A nanobody against a bacterial mannose-6-phosphate isomerase type II C-terminal domain-containing protein

Target sequence: MYHFTEERPWGGFENLLEADTHKVKRLVVKPGQRLSYQLHRKRQEHWFIVSGNGIATIDDKEISIQQGDTLDVAIEQKHRIANTGDEDLIFIEVQIGTYFGEDDIERLSDDYQRA

Starting nanobody, numbered sequentially along the chain: QVQLQESGGGLVQAGGSLRLSCAASGSVDSNFRRDWDRQAPGKQRELVATIGALGVTDYADSVKGRFTISRDNAKNTVYLQMNSLKPEDTAVYYCNARRITVRNKVDEYWGQGTQVTVSS

Here is the predicted structure of the unmutated complex.
Amino acid sequence: MYHFTEERPWGGFENLLEADTHKVKRLVVKPGQRLSYQLHRKRQEHWFIVSGNGIATIDDKEISIQQGDTLDVAIEQKHRIANTGDEDLIFIEVQIGTYFGEDDIERLSDDYQRA
Amino acid sequence: QVQLQESGGGLVQAGGSLRLSCAASGSVDSNFRRDWDRQAPGKQRELVATIGALGVTDYADSVKGRFTISRDNAKNTVYLQMNSLKPEDTAVYYCNARRITVRNKVDEYWGQGTQVTVSS
Repeated sequence: MYHFTEERPWGGFENLLEADTHKVKRLVVKPGQRLSYQLHRKRQEHWFIVSGNGIATIDDKEISIQQGDTLDVAIEQKHRIANTGDEDLIFIEVQIGTYFGEDDIERLSDDYQRA
Repeated sequence: QVQLQESGGGLVQAGGSLRLSCAASGSVDSNFRRDWDRQAPGKQRELVATIGALGVTDYADSVKGRFTISRDNAKNTVYLQMNSLKPEDTAVYYCNARRITVRNKVDEYWGQGTQVTVSS
């Protein structure tokens, strides 16, 4: 059971820390679900995979991920994380940039028709 | 060590159809990209079709609209449905499984190949 700041169709996230220069979230992705394929104009992201396994898609390249893995997502870099396992996929996301609003999202494709 | 096993090749008349199968062992899981390549006599091996771990497909121009790649993760098997076959499709067809990890380590396996011969 996870405490979410915001629920999403694929799971949800909790905001753990928010400051002028960085933001930290914990994201939980339910089995078989995935985030939209998206980019951000004003921030970069750094992911640490806490548990579970799946596929990260970075600029159309599929990368297998598992517990303990880290990935970096540059400003304007296309990215998606998908839970291909049978348990929750949990990762910590550190955002660095000038703006961390949830409206800084350009969705390229979305399983939930939010693009 | 054989991790991928092709089947379904054979002799077929032009205009006909074949379905190739590639069964994988447990060391090739659902997070692998699966490809079909082919090699005709005297030619270099070429990528024919690919299906990613998340189901995204791509095809060589020479087979678009005629060939369809699919995967069944419960059976750990990929298929190549080949329709409207032409003599130039004659080749040994190889399946491939490939996974890239976070540190750019590539796990890759090839099957032994299966012959497809398309007669006029």

All structures and outcomes here were computed rather than measured, so every statement about binding is a prediction.

1. With proline in place of Leu54 (CDR2) and methionine in place of Ile100 (CDR3), the modelled interface deteriorated sharply. Leu54 had rested against target Ile55 and Ala82, with a backbone hydrogen bond to Glu62, while Ile100 lay against Lys61 and paired its backbone with Ser64. The mutant had no reliable pose. Proline lacks an amide hydrogen and may have disrupted the Glu62 bond, but neither substitution was tested alone.

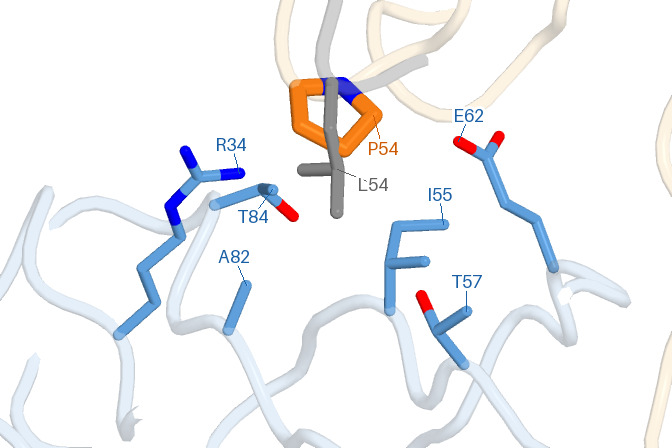
Proline in place of Leu54 near target Ile55, Glu62 and Ala82, with the old side chain gray, the new one orange and the target's residues blue. Each close-up shows one of several predicted models, with close polar atoms joined by dashes; the text counts only contacts that most of the models share.

2. A mutant with asparagine in place of Gly52 (CDR2) and valine in place of Thr101 (CDR3) ranked far worse and could not be placed with confidence. Gly52 had only grazed target Glu62, and Thr101 had brushed Ile63 and Ser64. Such light contacts explain little, though a glycine site may have no room for a side chain.

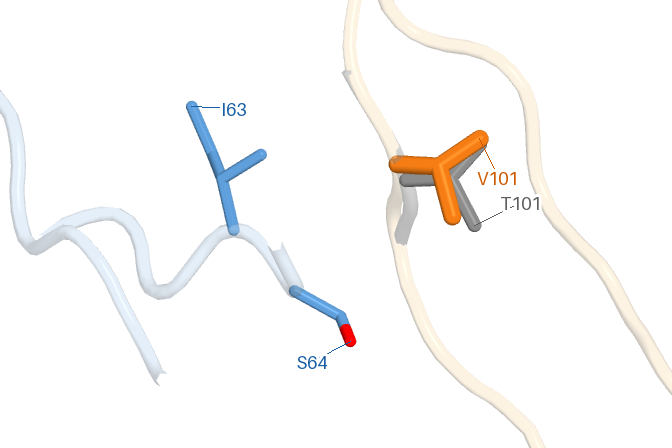
Valine in place of Thr101, beside target Ile63 and Ser64.

3. Methionine in place of Asn31 (CDR1), together with asparagine in place of Ile100, ranked worse. Asn31 had leaned on target Ile55 and hydrogen-bonded to Thr84. Methionine lacks that polar amide, and asparagine offers Lys61 less hydrocarbon than isoleucine, but the pose was too uncertain to show which mattered.

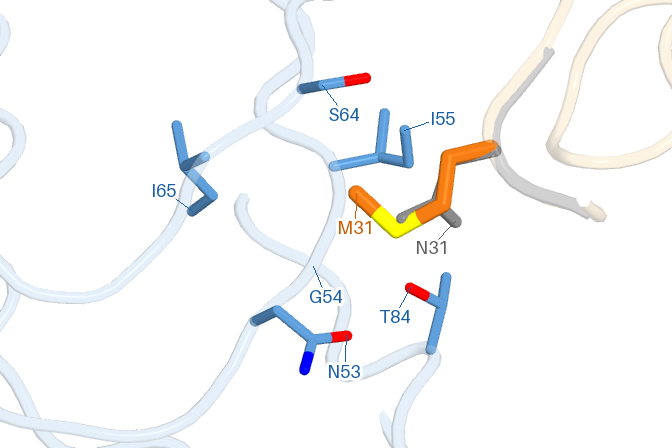
Methionine in place of Asn31, near target Ile55, Ser64 and Thr84.

4. With alanine in place of Val102 (CDR3), the modelled interface improved, and this mutant became the current lead. Alanine kept valine's contacts with target Asp69 and Leu71 and added a main-chain hydrogen bond to Ser64, although binder Ile100 lost touch with Lys61. The smaller side chain probably let the loop settle against the target's strand.

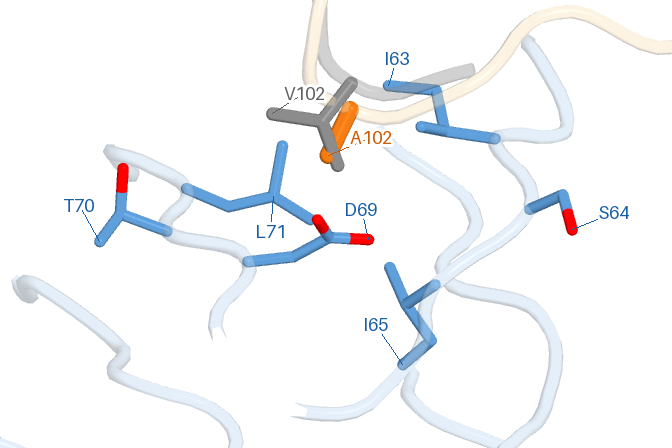
Alanine in place of Val102, among target Ser64, Asp69 and Leu71.

5. Arginine in place of Gly52 and leucine in place of Ala102 ranked far below the current lead, with no dependable pose. Both added bulk where small residues had sat, by target Glu62 and by Asp69 and Leu71 respectively. Crowding at either site could have outweighed any attraction between arginine and the glutamate.

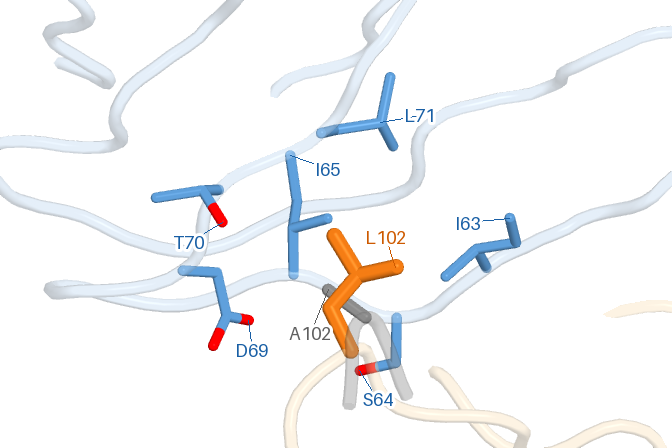
Leucine in place of Ala102, among target Ser64, Asp69 and Leu71.

6. Tyrosine in place of Arg99 (CDR3) made the modelled interface deteriorate severely. Arginine had lain against target Ser64, and without it no convincing pose emerged. That modest contact hardly accounts for the loss; perhaps the long, flexible, charged side chain also supported the loop in a way a ring could not.

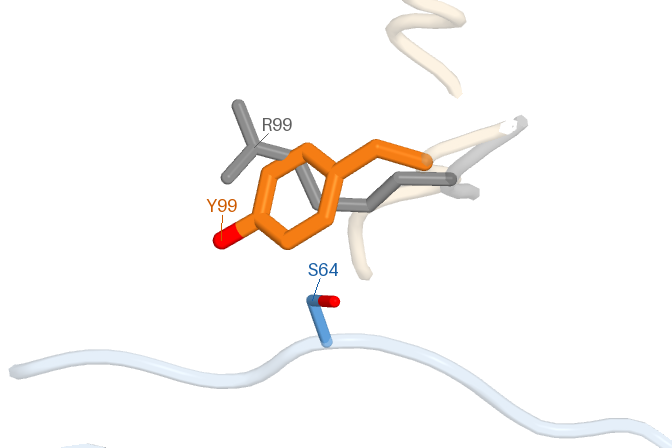
Tyrosine in place of Arg99, beside target Ser64.

7. The mutant carrying histidine in place of Arg103 (CDR3) ranked worse. Arginine's salt bridge to target Asp69 gave way to a hydrogen bond. Histidine is shorter and mostly neutral, so it was presumably a poorer partner for the carboxylate.

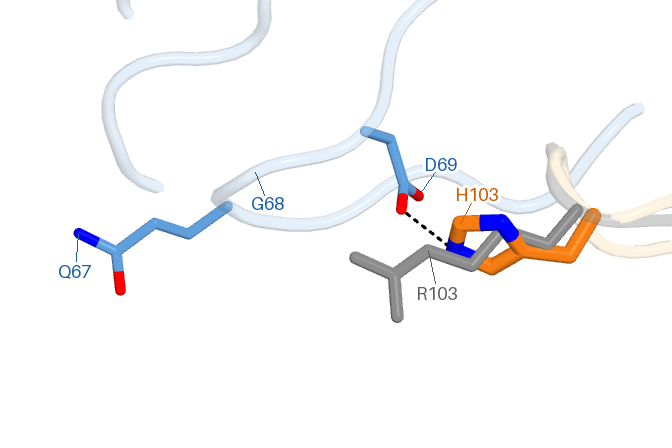
Histidine in place of Arg103, near target Gln67, Gly68 and Asp69.

8. Histidine in place of Arg99, combined with threonine in place of Ala102, ranked much worse and left the pose unresolved. Both original residues had contacted target Ser64. Either another ring at 99 or a return to β-branching at 102 could have disturbed that stretch.

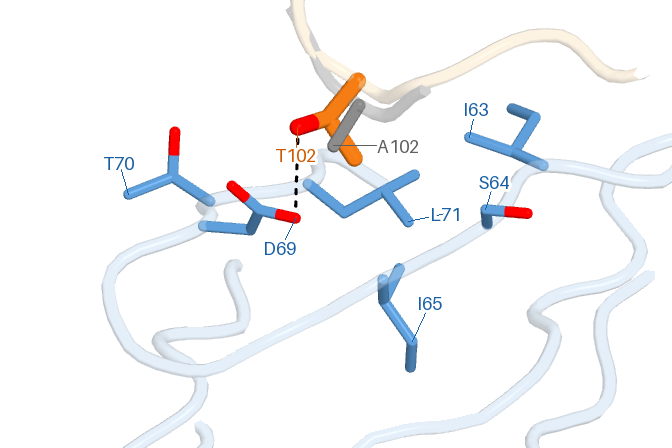
Threonine in place of Ala102, among target Ser64, Asp69 and Leu71.

9. Serine in place of Asn31 left the ranking essentially unchanged, and the current lead stayed. The shorter residue lost the hydrogen bond to target Thr84 and only skimmed Ile55 and Ser64, while binder Ile100 regained Lys61. Either these changes offset each other or Asn31 contributed little.

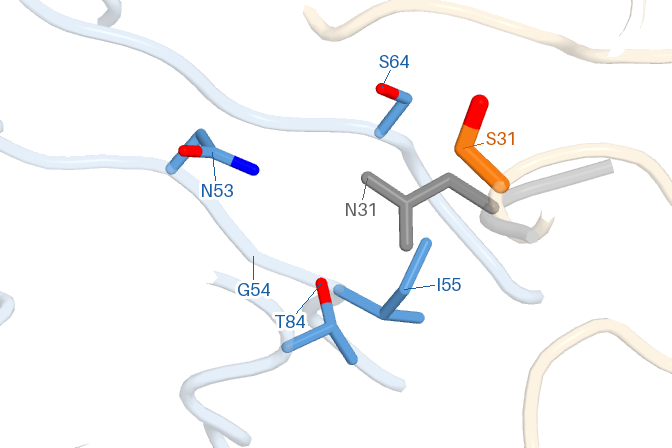
Serine in place of Asn31, near target Ile55, Ser64 and Thr84.

10. With valine in place of Ile100 and phenylalanine in place of Arg103, the modelled interface deteriorated greatly. Valine preserved the backbone pairing with target Ser64, but phenylalanine made no lasting contact. The lost salt bridge to Asp69 was the likelier cause, in keeping with mutant 7, though valine may have shared the cost.

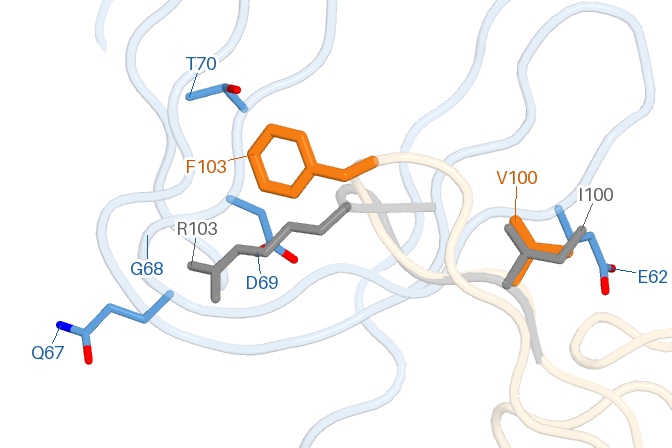
Valine in place of Ile100 and phenylalanine in place of Arg103, with target Glu62, Gly68 and Asp69.

11. A mutant with tyrosine in place of Thr101 and glycine in place of Asn104, both in CDR3, ranked better and took over as the current lead, retaining Ala102. Tyrosine lay against target Ser64, which threonine had only brushed, while neither residue at 104 held a contact. Nearby, binder Arg99 gained a hydrogen bond to Ser64, Ile100 recovered Lys61, and Arg103 bonded to the backbone of Gly68. The whole loop seemed better seated, through the ring's broader surface, glycine's backbone freedom, or both.

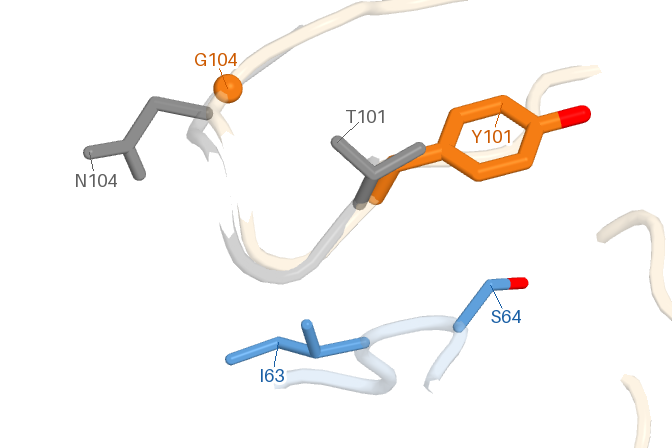
Tyrosine in place of Thr101 and glycine in place of Asn104, with target Ile63 and Ser64.

12. Leucine in place of Asn31 and asparagine in place of Ala53 (CDR2) ranked far worse, without a trustworthy pose. Both original residues had rested on target Ile55, and the backbone of Ala53 had bonded to Glu62. Since serine had shown the Thr84 bond to be dispensable, a poor fit around Ile55 seemed more plausible than its loss.

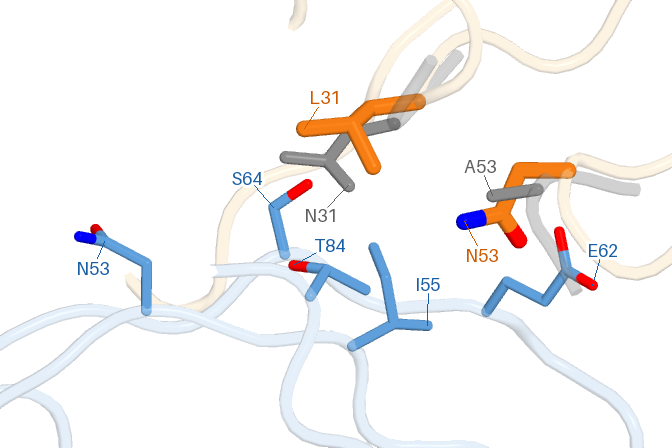
Asparagine in place of Ala53 and leucine in place of Asn31, near target Ile55, Glu62 and Thr84.

13. When threonine went back in place of Tyr101, the modelled interface deteriorated. Position 101 again made only glancing contact with target Ile63 and Ser64, and binder Arg99 lost its hydrogen bond to Ser64. Because Gly104 remained, this isolated a benefit of the tyrosine, which may have helped position Arg99.

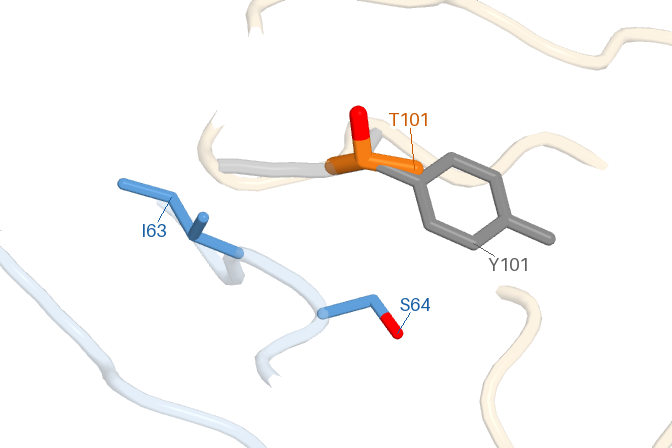
Threonine in place of Tyr101, beside target Ile63 and Ser64.

14. Isoleucine in place of Ala102 ranked worse. It reached target Ile63, Ile65 and Leu71 as well as Asp69, but the main-chain bond to Ser64 disappeared, and binder Arg103 lost its hold on both Gly68 and Asp69. The extra hydrophobic contact apparently came at the price of displacing the loop, consistent with alanine's advantage over valine.

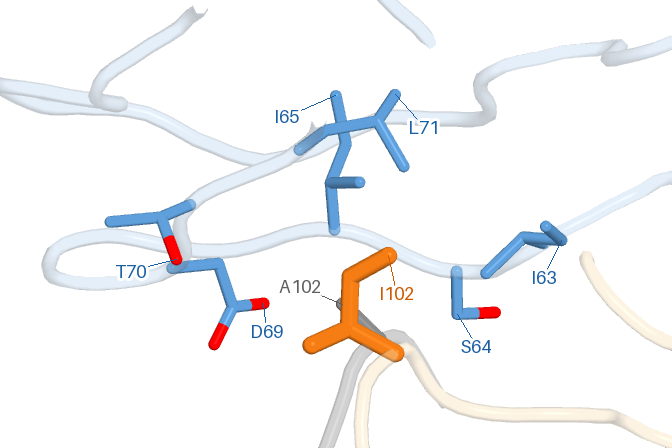
Isoleucine in place of Ala102, among target Ile63, Ile65, Asp69 and Leu71.

15. With asparagine in place of Glu108 (CDR3), the ranking held about level, and the current lead was kept. Neither residue engaged the target steadily, which probably explains why removing the charge mattered so little.

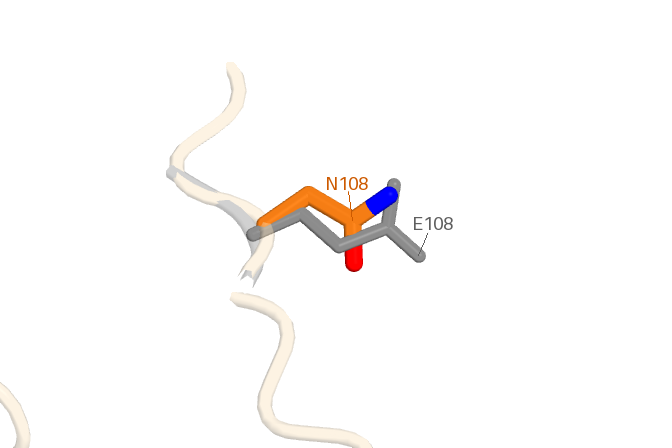
Asparagine in place of Glu108, with no target residue close enough to draw.

16. Asparagine in place of Ala53 and phenylalanine in place of Leu54 caused the modelled interface to deteriorate markedly. The contacts with target Ile55 and Ala82 and the backbone bond from 53 to Glu62 survived. Asparagine now also pressed on Glu62 and the ring spread to Arg34 and Thr84, but position 54 lost its own backbone bond to Glu62. The larger pair may have pushed CDR2 out of alignment.

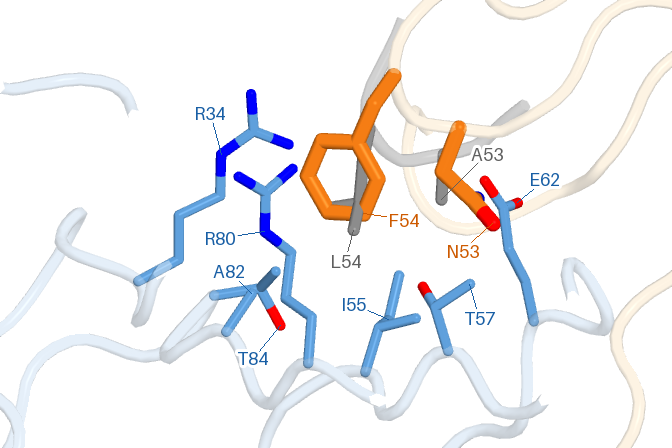
Phenylalanine in place of Leu54 and asparagine in place of Ala53, near target Arg34, Ile55, Glu62, Ala82 and Thr84.

17. The mutant with glutamine in place of Gly52 and glutamate in place of Arg103 ranked much worse and had no credible pose. Arg103 had bonded to target Gly68 and Asp69, and glutamate would be expected to repel that aspartate. Glutamine may also have crowded target Glu62, so the blame could not be assigned.

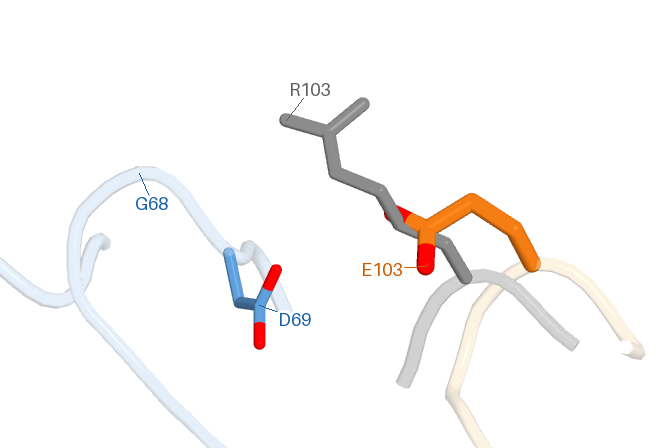
Glutamate in place of Arg103, laid onto the earlier design's pose beside target Gly68 and Asp69.

18. Aspartate in place of Glu108 made no appreciable difference to the ranking and was not carried forward. The shorter acid likewise had no persistent contact with the target, suggesting that this position lay outside the interface.

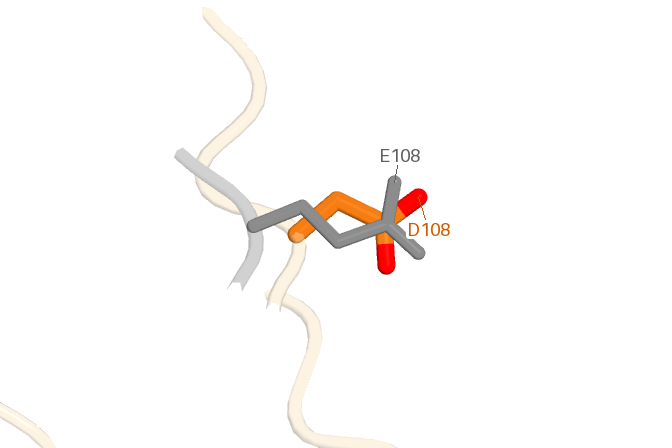
Aspartate in place of Glu108, with no target residue near enough to show.

19. With aspartate in place of Gly52, the modelled interface deteriorated steeply. Where glycine had grazed target Glu62, aspartate pressed against it, bringing like charges together. Binder Leu54 picked up Arg34 but lost its backbone bond to Glu62. Repulsion probably contributed, and the neutral and positive replacements also fared badly, hinting at a lack of space, although those came with other substitutions.

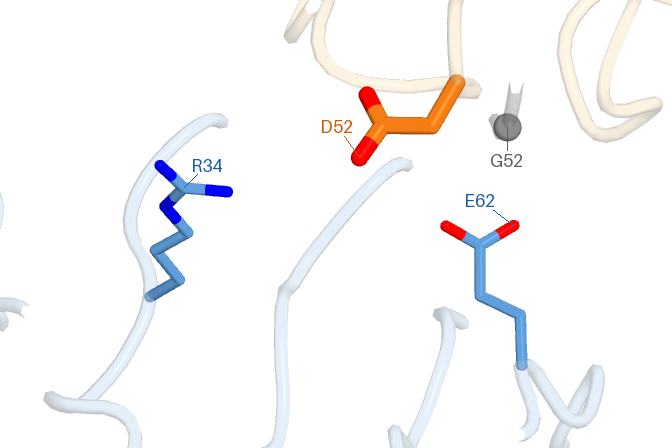
Aspartate in place of Gly52, near target Arg34 and Glu62.

The best design overall was mutant 11, carrying Tyr101, Ala102 and Gly104. It ranked far better than the start, with a moderately confident predicted interface.

Final sequence: QVQLQESGGGLVQAGGSLRLSCAASGSVDSNFRRDWDRQAPGKQRELVATIGALGVTDYADSVKGRFTISRDNAKNTVYLQMNSLKPEDTAVYYCNARRIYARGKVDEYWGQGTQVTVSS

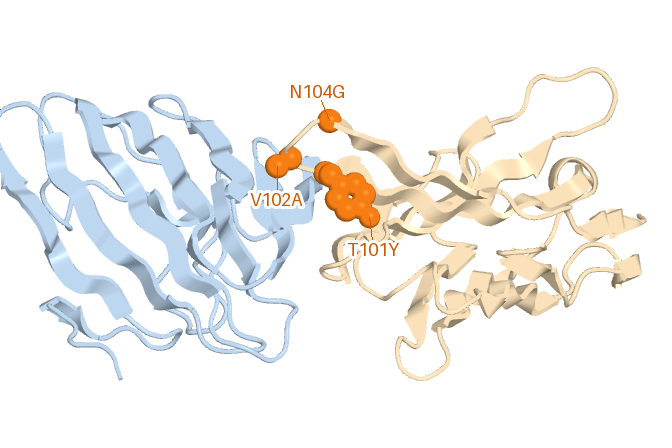
The final complex, with the target pale blue, the binder pale orange and the side chains that differ from the start as orange spheres.

The predictions favored a binder that fitted closely along the target's strand from Lys61 to Ser64. In CDR3, the backbones of Ile100 and Ala102 paired with target Ser64, with a small side chain preferred at 102. They were flanked by a long, basic Arg99, an aromatic Tyr101, and Arg103 supplying positive charge to target Asp69. In CDR2, the predictions favored keeping Gly52, compact Ala53 and aliphatic Leu54, which covered target Ile55 and Ala82 and preserved the backbone bonds to Glu62. Binder position 31 tolerated small polar residues, 108 was indifferent to the changes tried, and the value of Gly104 alone remained unknown.

The predictions disfavored an acid at binder position 52, a ring at 99, loss of the positive charge at 103 and branched bulk at 102. Extra side-chain contact did not pay when it cost the backbone hydrogen bonds to target Glu62 or Ser64.